Redesigning a Nanobody Against a DUF1858 Protein

The target was a DUF1858 domain-containing protein from Anaerolineae, and the sequence used may represent just one domain of it.

Target sequence: MNMDPILRSNWTVSDVMSNYPETIPYFLKLKTSCAGCYLARFCTLEDVARVYELLLQDLLGDLDVVVRSSRK

Its site combined an N-terminal loop, M1 to L7, with two largely helical stretches: P25 to L30, and L54 to R68, where the acidic D58, D62 and D64 lay among nonpolar residues. The binder was a 122-residue nanobody, numbered here sequentially along its chain.

Starting nanobody: QVQLQESGGGLVQAGGSLRLSCAASGTLSSINEMGWYRQAPGKERELVASILRIGLAHYADSVKGRFTISRDNAKNTVYLQMNSLKPEDTAVYYCAVTVIDYTTPPTYYEYWGQGTQVTVSS

The two are predicted to dock like this:
Amino acid sequence: MNMDPILRSNWTVSDVMSNYPETIPYFLKLKTSCAGCYLARFCTLEDVARVYELLLQDLLGDLDVVVRSSRK
Amino acid sequence: QVQLQESGGGLVQAGGSLRLSCAASGTLSSINEMGWYRQAPGKERELVASILRIGLAHYADSVKGRFTISRDNAKNTVYLQMNSLKPEDTAVYYCAVTVIDYTTPPTYYEYWGQGTQVTVSS
Repeated sequence: MNMDPILRSNWTVSDVMSNYPETIPYFLKLKTSCAGCYLARFCTLEDVARVYELLLQDLLGDLDVVVRSSRK
Repeated sequence: QVQLQESGGGLVQAGGSLRLSCAASGTLSSINEMGWYRQAPGKERELVASILRIGLAHYADSVKGRFTISRDNAKNTVYLQMNSLKPEDTAVYYCAVTVIDYTTPPTYYEYWGQGTQVTVSS
């Protein structure tokens, strides 16, 4: 099933949280899952993927799931 | 294509425990979300619990504090630990996974297991 994208890889964490507050628990969980890592509010989603050693597609898909599940 | 293999269902006395497992296999990329749904006779299928790749979980109100969902990403396996079981938990439990190929355009895939019967007797 094809869907319109709701996120851009060059958006900052701040942008994502402002537009989709339901993503806040996701970022809080990510922050607590990596001792010694940190999440700066001005990091892009590309930066987040790099810092937490995630595939960018996986990060975008995970956030997409969070947004779509909360709006059902 | 993803194939789901469920295990761990059965008959148990009220107050007892069961642990469900579901292993996903196939040629797909990593799985964004894994979860458990249940359907009792004459009722609609309902979400029991779900868990994202990073471990963020959600539970139906009816199971909070009694059920625990977890996943092993290396094995693509999701678990449901069911404690303090009640007759009302009797249902067929289905494993489900969501894979999103976040390209242009994004593509959404949903895969379901065959279901495993859980019966809780009084």

All structures and binding outcomes below were predicted by computer, not measured. Each design was built from, and compared with, the best one so far, called the incumbent. Replacements were always in the binder.

The first design carried L56->Y in CDR2, where leucine rested against target P25, Y26 and K29. Predicted affinity fell. Tyrosine reached only P25, suggesting that the larger ring fitted poorly in this setting.

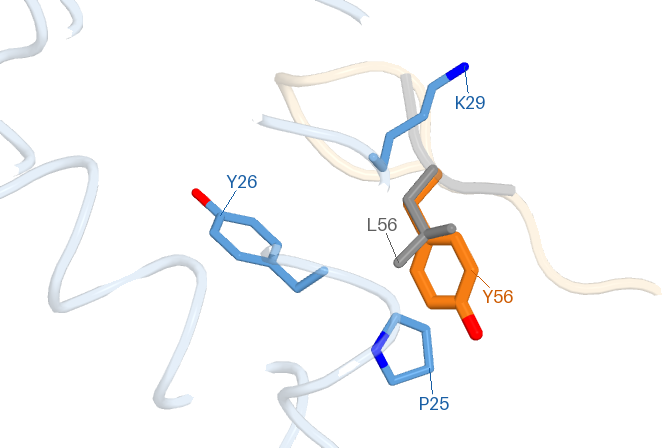
L56->Y beside target P25, Y26 and K29, with the old side chain gray, the new one orange and target residues blue. Throughout, dashed lines are the polar contacts of just the one model drawn; the discussion ignores those that don't recur across predictions.

R53->Q, also in CDR2, replaced an arginine that formed salt bridges with target D58 and D62. The design scored level with the incumbent and was not kept. Glutamine still touched both aspartates and hydrogen-bonded to D62, while binder Y102 gained a bond to target D64. Positive charge here appeared dispensable.

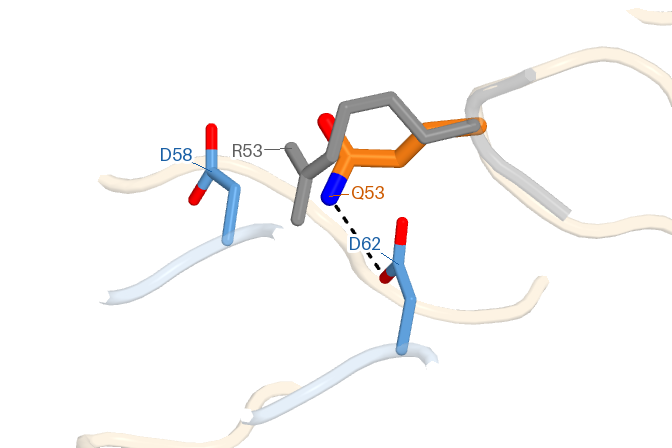
R53->Q with target D58 and D62.

G55->M + L56->Y paired the leucine replacement with a change at a CDR2 glycine that only grazed target K29. The result was a predicted loss. Methionine found no lasting partner, although tyrosine kept the leucine's contacts. Binder N32 lost its hydrogen bond to target D62 and binder R53 its salt bridge there, which may have outweighed new contacts elsewhere in CDR2.

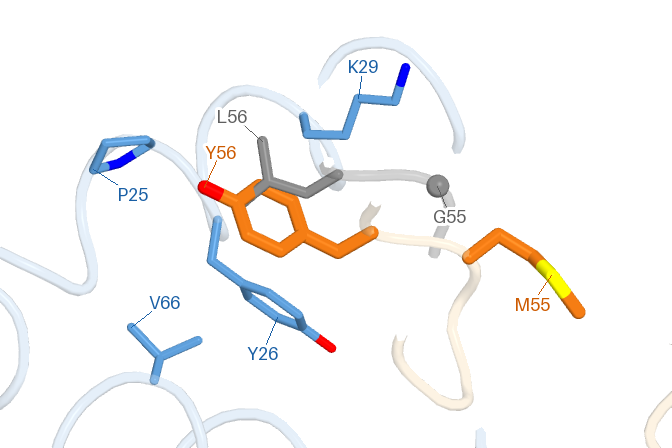
G55->M + L56->Y near target P25, Y26, K29 and V66.

In CDR3, Y108->R replaced a tyrosine that lay against target M3 and made a backbone hydrogen bond with target M1. Predicted affinity rose, and this design became the incumbent. Arginine preserved both interactions, and binder I100 now reached M3 too. The long, flexible side chain may have let the loop settle more closely, but the contacts explained little of the gain.

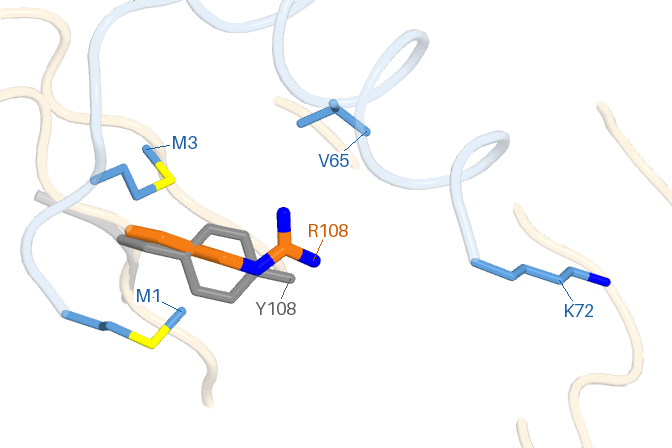
Y108->R with target M1, M3, V65 and K72.

L56->Y was then applied to the new incumbent, whose leucine still touched target P25, Y26 and K29. It scored below that incumbent. As in the first design, tyrosine held only P25, so the CDR3 change had apparently not helped it fit.

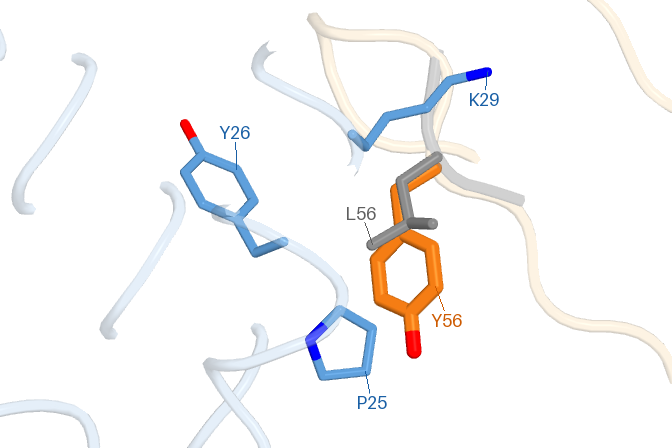
L56->Y beside target P25, Y26 and K29.

I100->G + R108->F altered two CDR3 residues: the isoleucine covering target M3, G61 and V65, and the arginine holding target M1 and M3. Predicted affinity fell steeply. Glycine made no steady contact, and phenylalanine left the N-terminal loop for target D64, V65 and R68. Losing the nonpolar cover and losing the backbone bond could each have contributed.

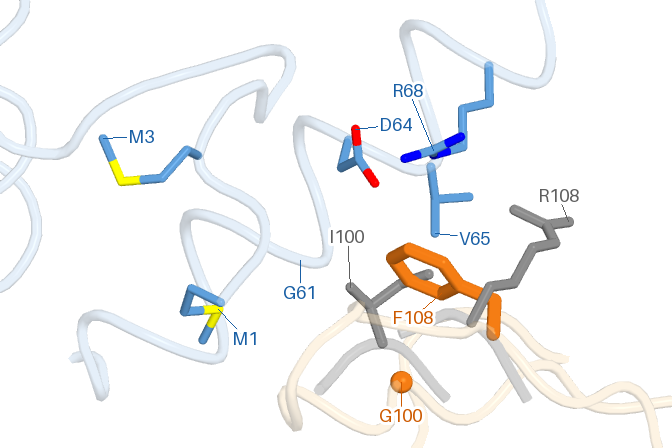
I100->G + R108->F among target M1, M3, G61, D64, V65 and R68.

In N32->K + P106->Q, the original CDR1 asparagine touched target G61 and hydrogen-bonded to target D62. The CDR3 proline lay against target M3 and P5, its backbone bonded to that of M3. This design was expected to be a far weaker binder. It could not be placed reliably on the target, leaving open which longer, polar side chain was at fault.

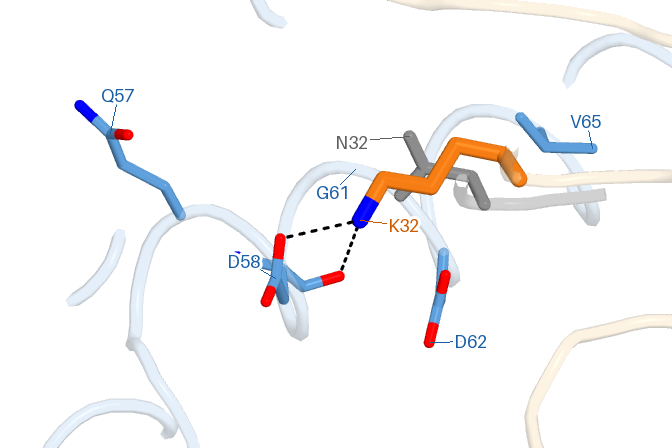
N32->K with target Q57, D58, G61, D62 and V65.

P105->Q + T107->R changed a CDR3 proline touching target N2 and a threonine that hydrogen-bonded to N2 and touched target M1. Predicted affinity held steady, and the incumbent stayed. Glutamine only brushed N2, but arginine kept a hydrogen bond to it. These positions seemed tolerant of larger side chains.

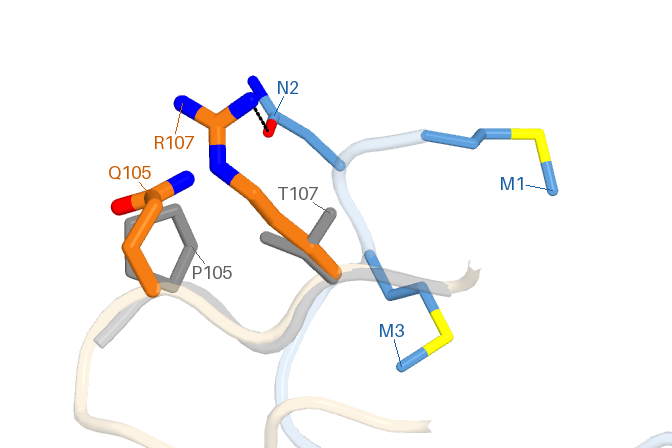
P105->Q + T107->R beside target M1, N2 and M3.

E33->W + Y102->Q replaced a CDR1 glutamate resting on target V65 and a well-connected CDR3 tyrosine. That tyrosine lay against target L60 and D64, hydrogen-bonded to the backbone of target I6 and L7, and used its own backbone to bond to target Q57. A large predicted loss followed, with no trustworthy placement of the binder. Crowding by tryptophan and removal of the bridging tyrosine were both plausible causes.

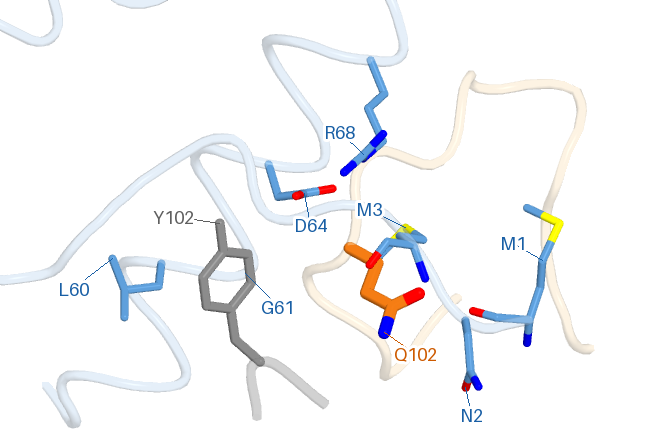
Y102->Q, laid onto the earlier design's pose, with target M1, N2, M3, L60, G61, D64 and R68.

H58->T changed a CDR2 histidine that had no regular contact with the target. The design scored about the same as the incumbent and was set aside. Threonine also stayed clear, as suited a position outside the interface.

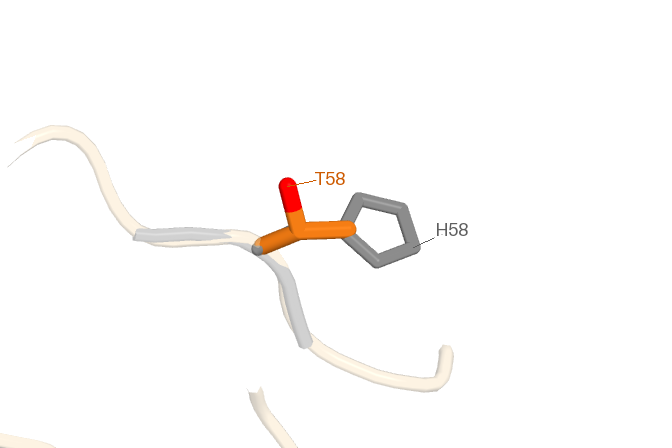
H58->T, with no target residue close enough to be drawn.

R53->Y put a ring in place of the arginine paired with target D58 and D62. Predicted affinity fell. Tyrosine lay against target L54 and D58 but bonded to D62 only through its backbone. Despite some new CDR2 contacts, binder N32 lost its bond to D62, and binder L56 and I100 lost target P25 and V65, respectively. The bulky ring probably disturbed its neighbors.

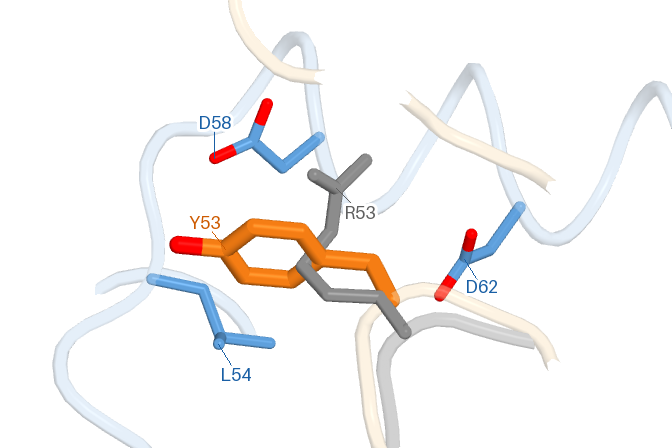
R53->Y with target L54, D58 and D62.

I54->D replaced the CDR2 isoleucine nestled against target Y26, K29 and L30. The design scored far below the incumbent. Aspartate retained only K29, without a salt bridge. A charged group is costly to remove from water, and this patch most likely needed a hydrophobic partner.

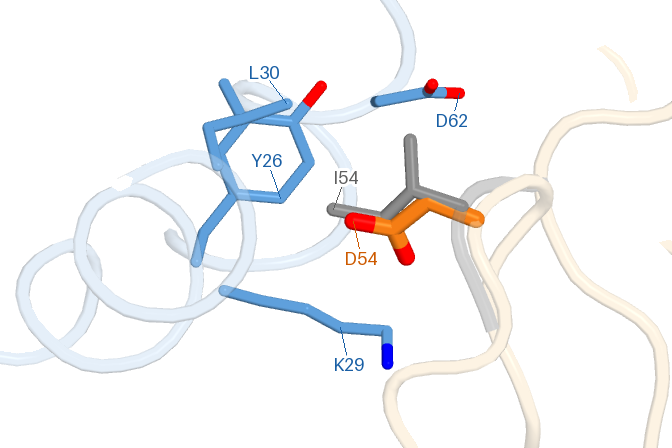
I54->D near target Y26, K29, L30 and D62.

S30->F + Y102->R changed a CDR1 serine hydrogen-bonded to target D58, along with the tyrosine spanning target I6, L7, Q57, L60 and D64. Predicted affinity fell sharply. Phenylalanine touched D58 without bonding, while arginine met Q57 and formed a salt bridge with D58. That charge pair apparently could not repay the lost interactions, though the two replacements could not be judged separately.

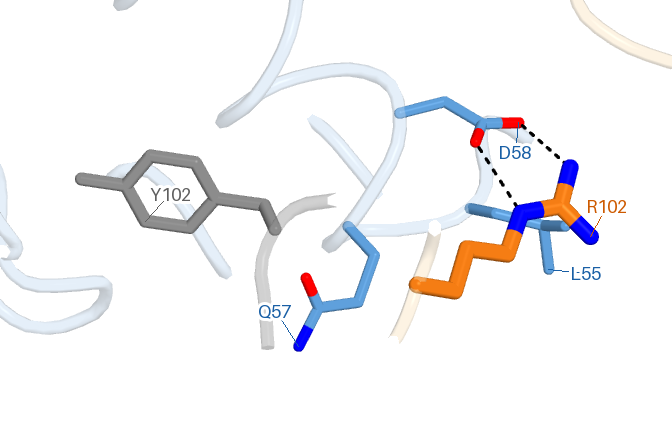
Y102->R, with the old binder laid onto the new pose, beside target L55, Q57 and D58.

R53->S + P106->A shortened both the arginine at target D58 and D62 and the proline at target M3 and P5. There was no clear predicted gain or loss, so the incumbent remained. Serine hydrogen-bonded to D62, again suggesting that a neutral polar group sufficed. Alanine kept the backbone bond to M3 but gave up P5, which binder Y102 now touched.

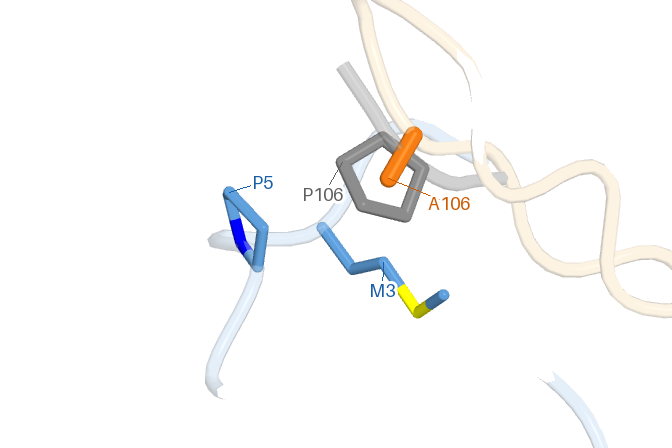
P106->A with target M3 and P5.

T103->S + T107->S trimmed two CDR3 threonines, the first skimming target Q57 and the second contacting target M1 and N2. Predicted affinity was essentially unchanged, and neither was adopted. S103 still skimmed Q57, while S107 lost M1 but kept its hydrogen bond to N2. The methyl groups seemed to contribute little.

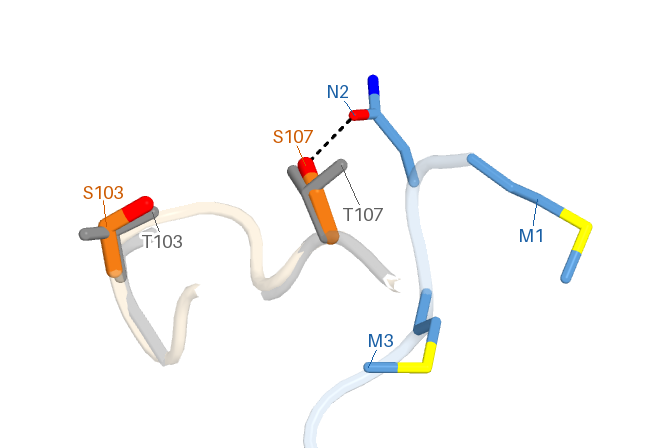
T103->S + T107->S, shown with target M1, N2 and M3.

E33->Y + R108->L replaced the glutamate on target V65 and the arginine at target M1 and M3. The design was expected to be a much weaker binder, and its position on the target was uncertain. Both designs with a ring at binder position 33 had now fared badly, but each carried another replacement that could have been responsible.

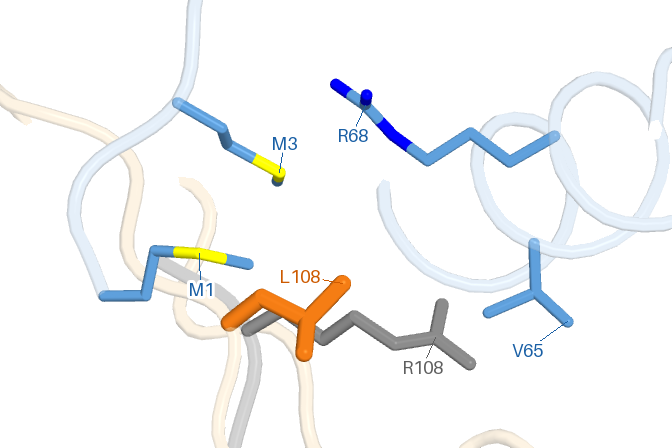
R108->L with target M1, M3, V65 and R68.

R53->T + P106->V placed branched side chains where arginine had met target D58 and D62 and proline had met target M3 and P5. Predicted affinity rose, making this the incumbent. Threonine bonded to D62 through both side chain and backbone, and valine preserved the proline's contacts. Binder L52 gained D62 and binder I54 gained target L54, though a few contacts lapsed, including that of binder L56 with target P25. CDR2 may have seated better, but neither replacement could be credited alone.

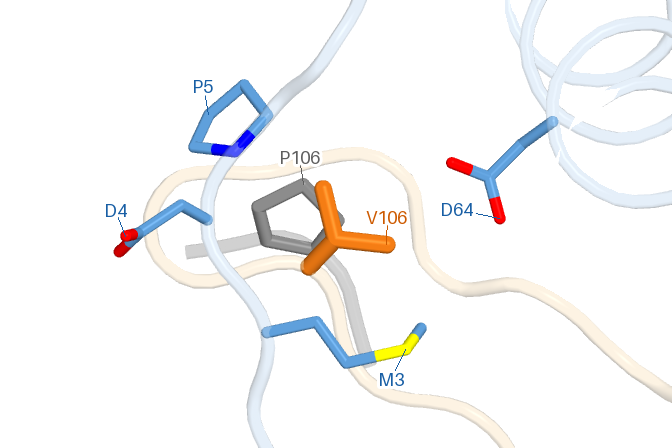
P106->V near target M3, D4, P5 and D64.

L56->Y + P105->G was built on that design, in which the leucine touched target Y26 and K29 and the proline touched target N2. It gave a predicted gain and became the incumbent. Tyrosine now spanned target P25, Y26, K29 and V66, glycine left N2, and binder I100 gained target D64. Since tyrosine had accompanied losses before, the preceding replacements or the flexible glycine may have allowed it to fit. Glycine might also have supplied the gain itself.

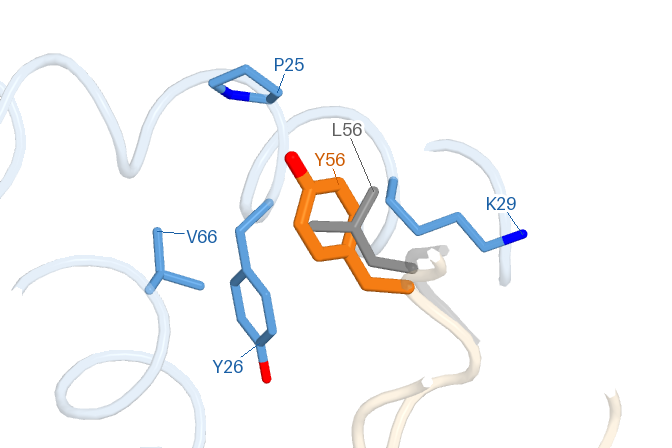
L56->Y with target P25, Y26, K29 and V66.

L52->H + I100->V changed the CDR2 leucine lying across target Y26, D62 and V65 and the isoleucine over target G61, D64 and V65. The design scored far below the incumbent and yielded no dependable model of the complex. Added polarity at one position or shorter reach at the other may have weakened the nonpolar contact around V65.

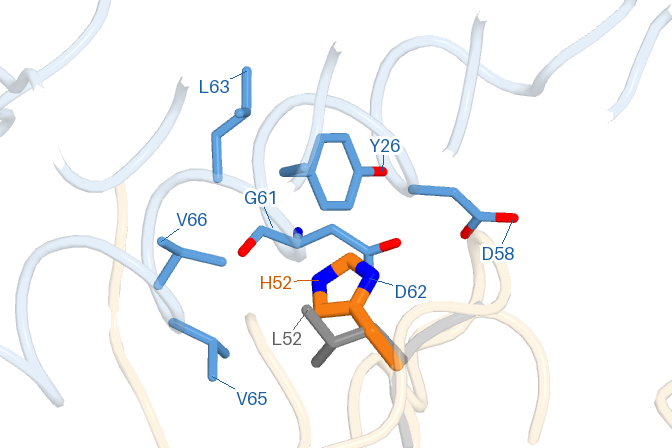
L52->H, laid onto the earlier design's pose, with target Y26, D58, G61, D62, L63, V65 and V66.

The best design overall therefore carried R53->T + L56->Y + P105->G + P106->V + Y108->R. It was expected to be a far stronger binder than the starting nanobody, and its interface was modelled with confidence.

Final nanobody: QVQLQESGGGLVQAGGSLRLSCAASGTLSSINEMGWYRQAPGKERELVASILTIGYAHYADSVKGRFTISRDNAKNTVYLQMNSLKPEDTAVYYCAVTVIDYTTGVTRYEYWGQGTQVTVSS

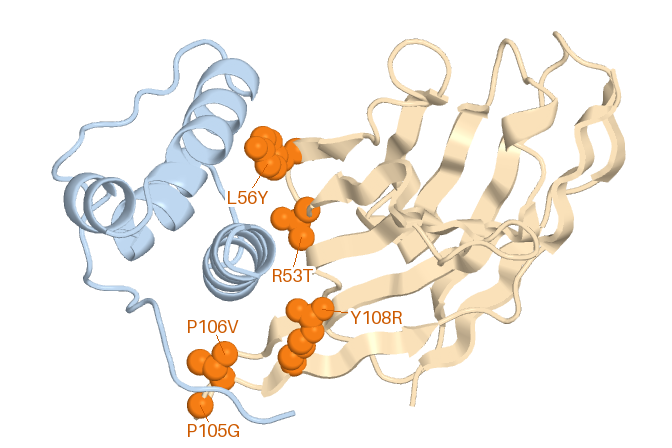
The final complex, with the target pale blue, the binder pale orange and side chains that differ from the start as orange spheres.

For this target, the predictions favored hydrophobic cover bordered by hydrogen bonds. Binder I54 against target Y26, K29 and L30 was the clearest case for a nonpolar side chain. Binder L52 and I100 around target V65, and Y102 against target L60 and D64, also seemed worth preserving, although they were changed only in pairs. Target D58 and D62 were well served by small, neutral polar residues at binder positions 30, 32 and 53, with no need for a salt bridge. Along the target's N-terminal loop, the predictions favored backbone bonds from binder positions 106 and 108, with a compact nonpolar residue at the former and arginine at the latter. Binder positions 58, 103, 105 and 107 tolerated change.

The predictions argued against aspartate at binder position 54, a bulky ring at 53 and, less certainly, large residues in CDR1. Tyrosine at 56 was favored only alongside T53, G105 and V106, so it should not be assumed to help on its own.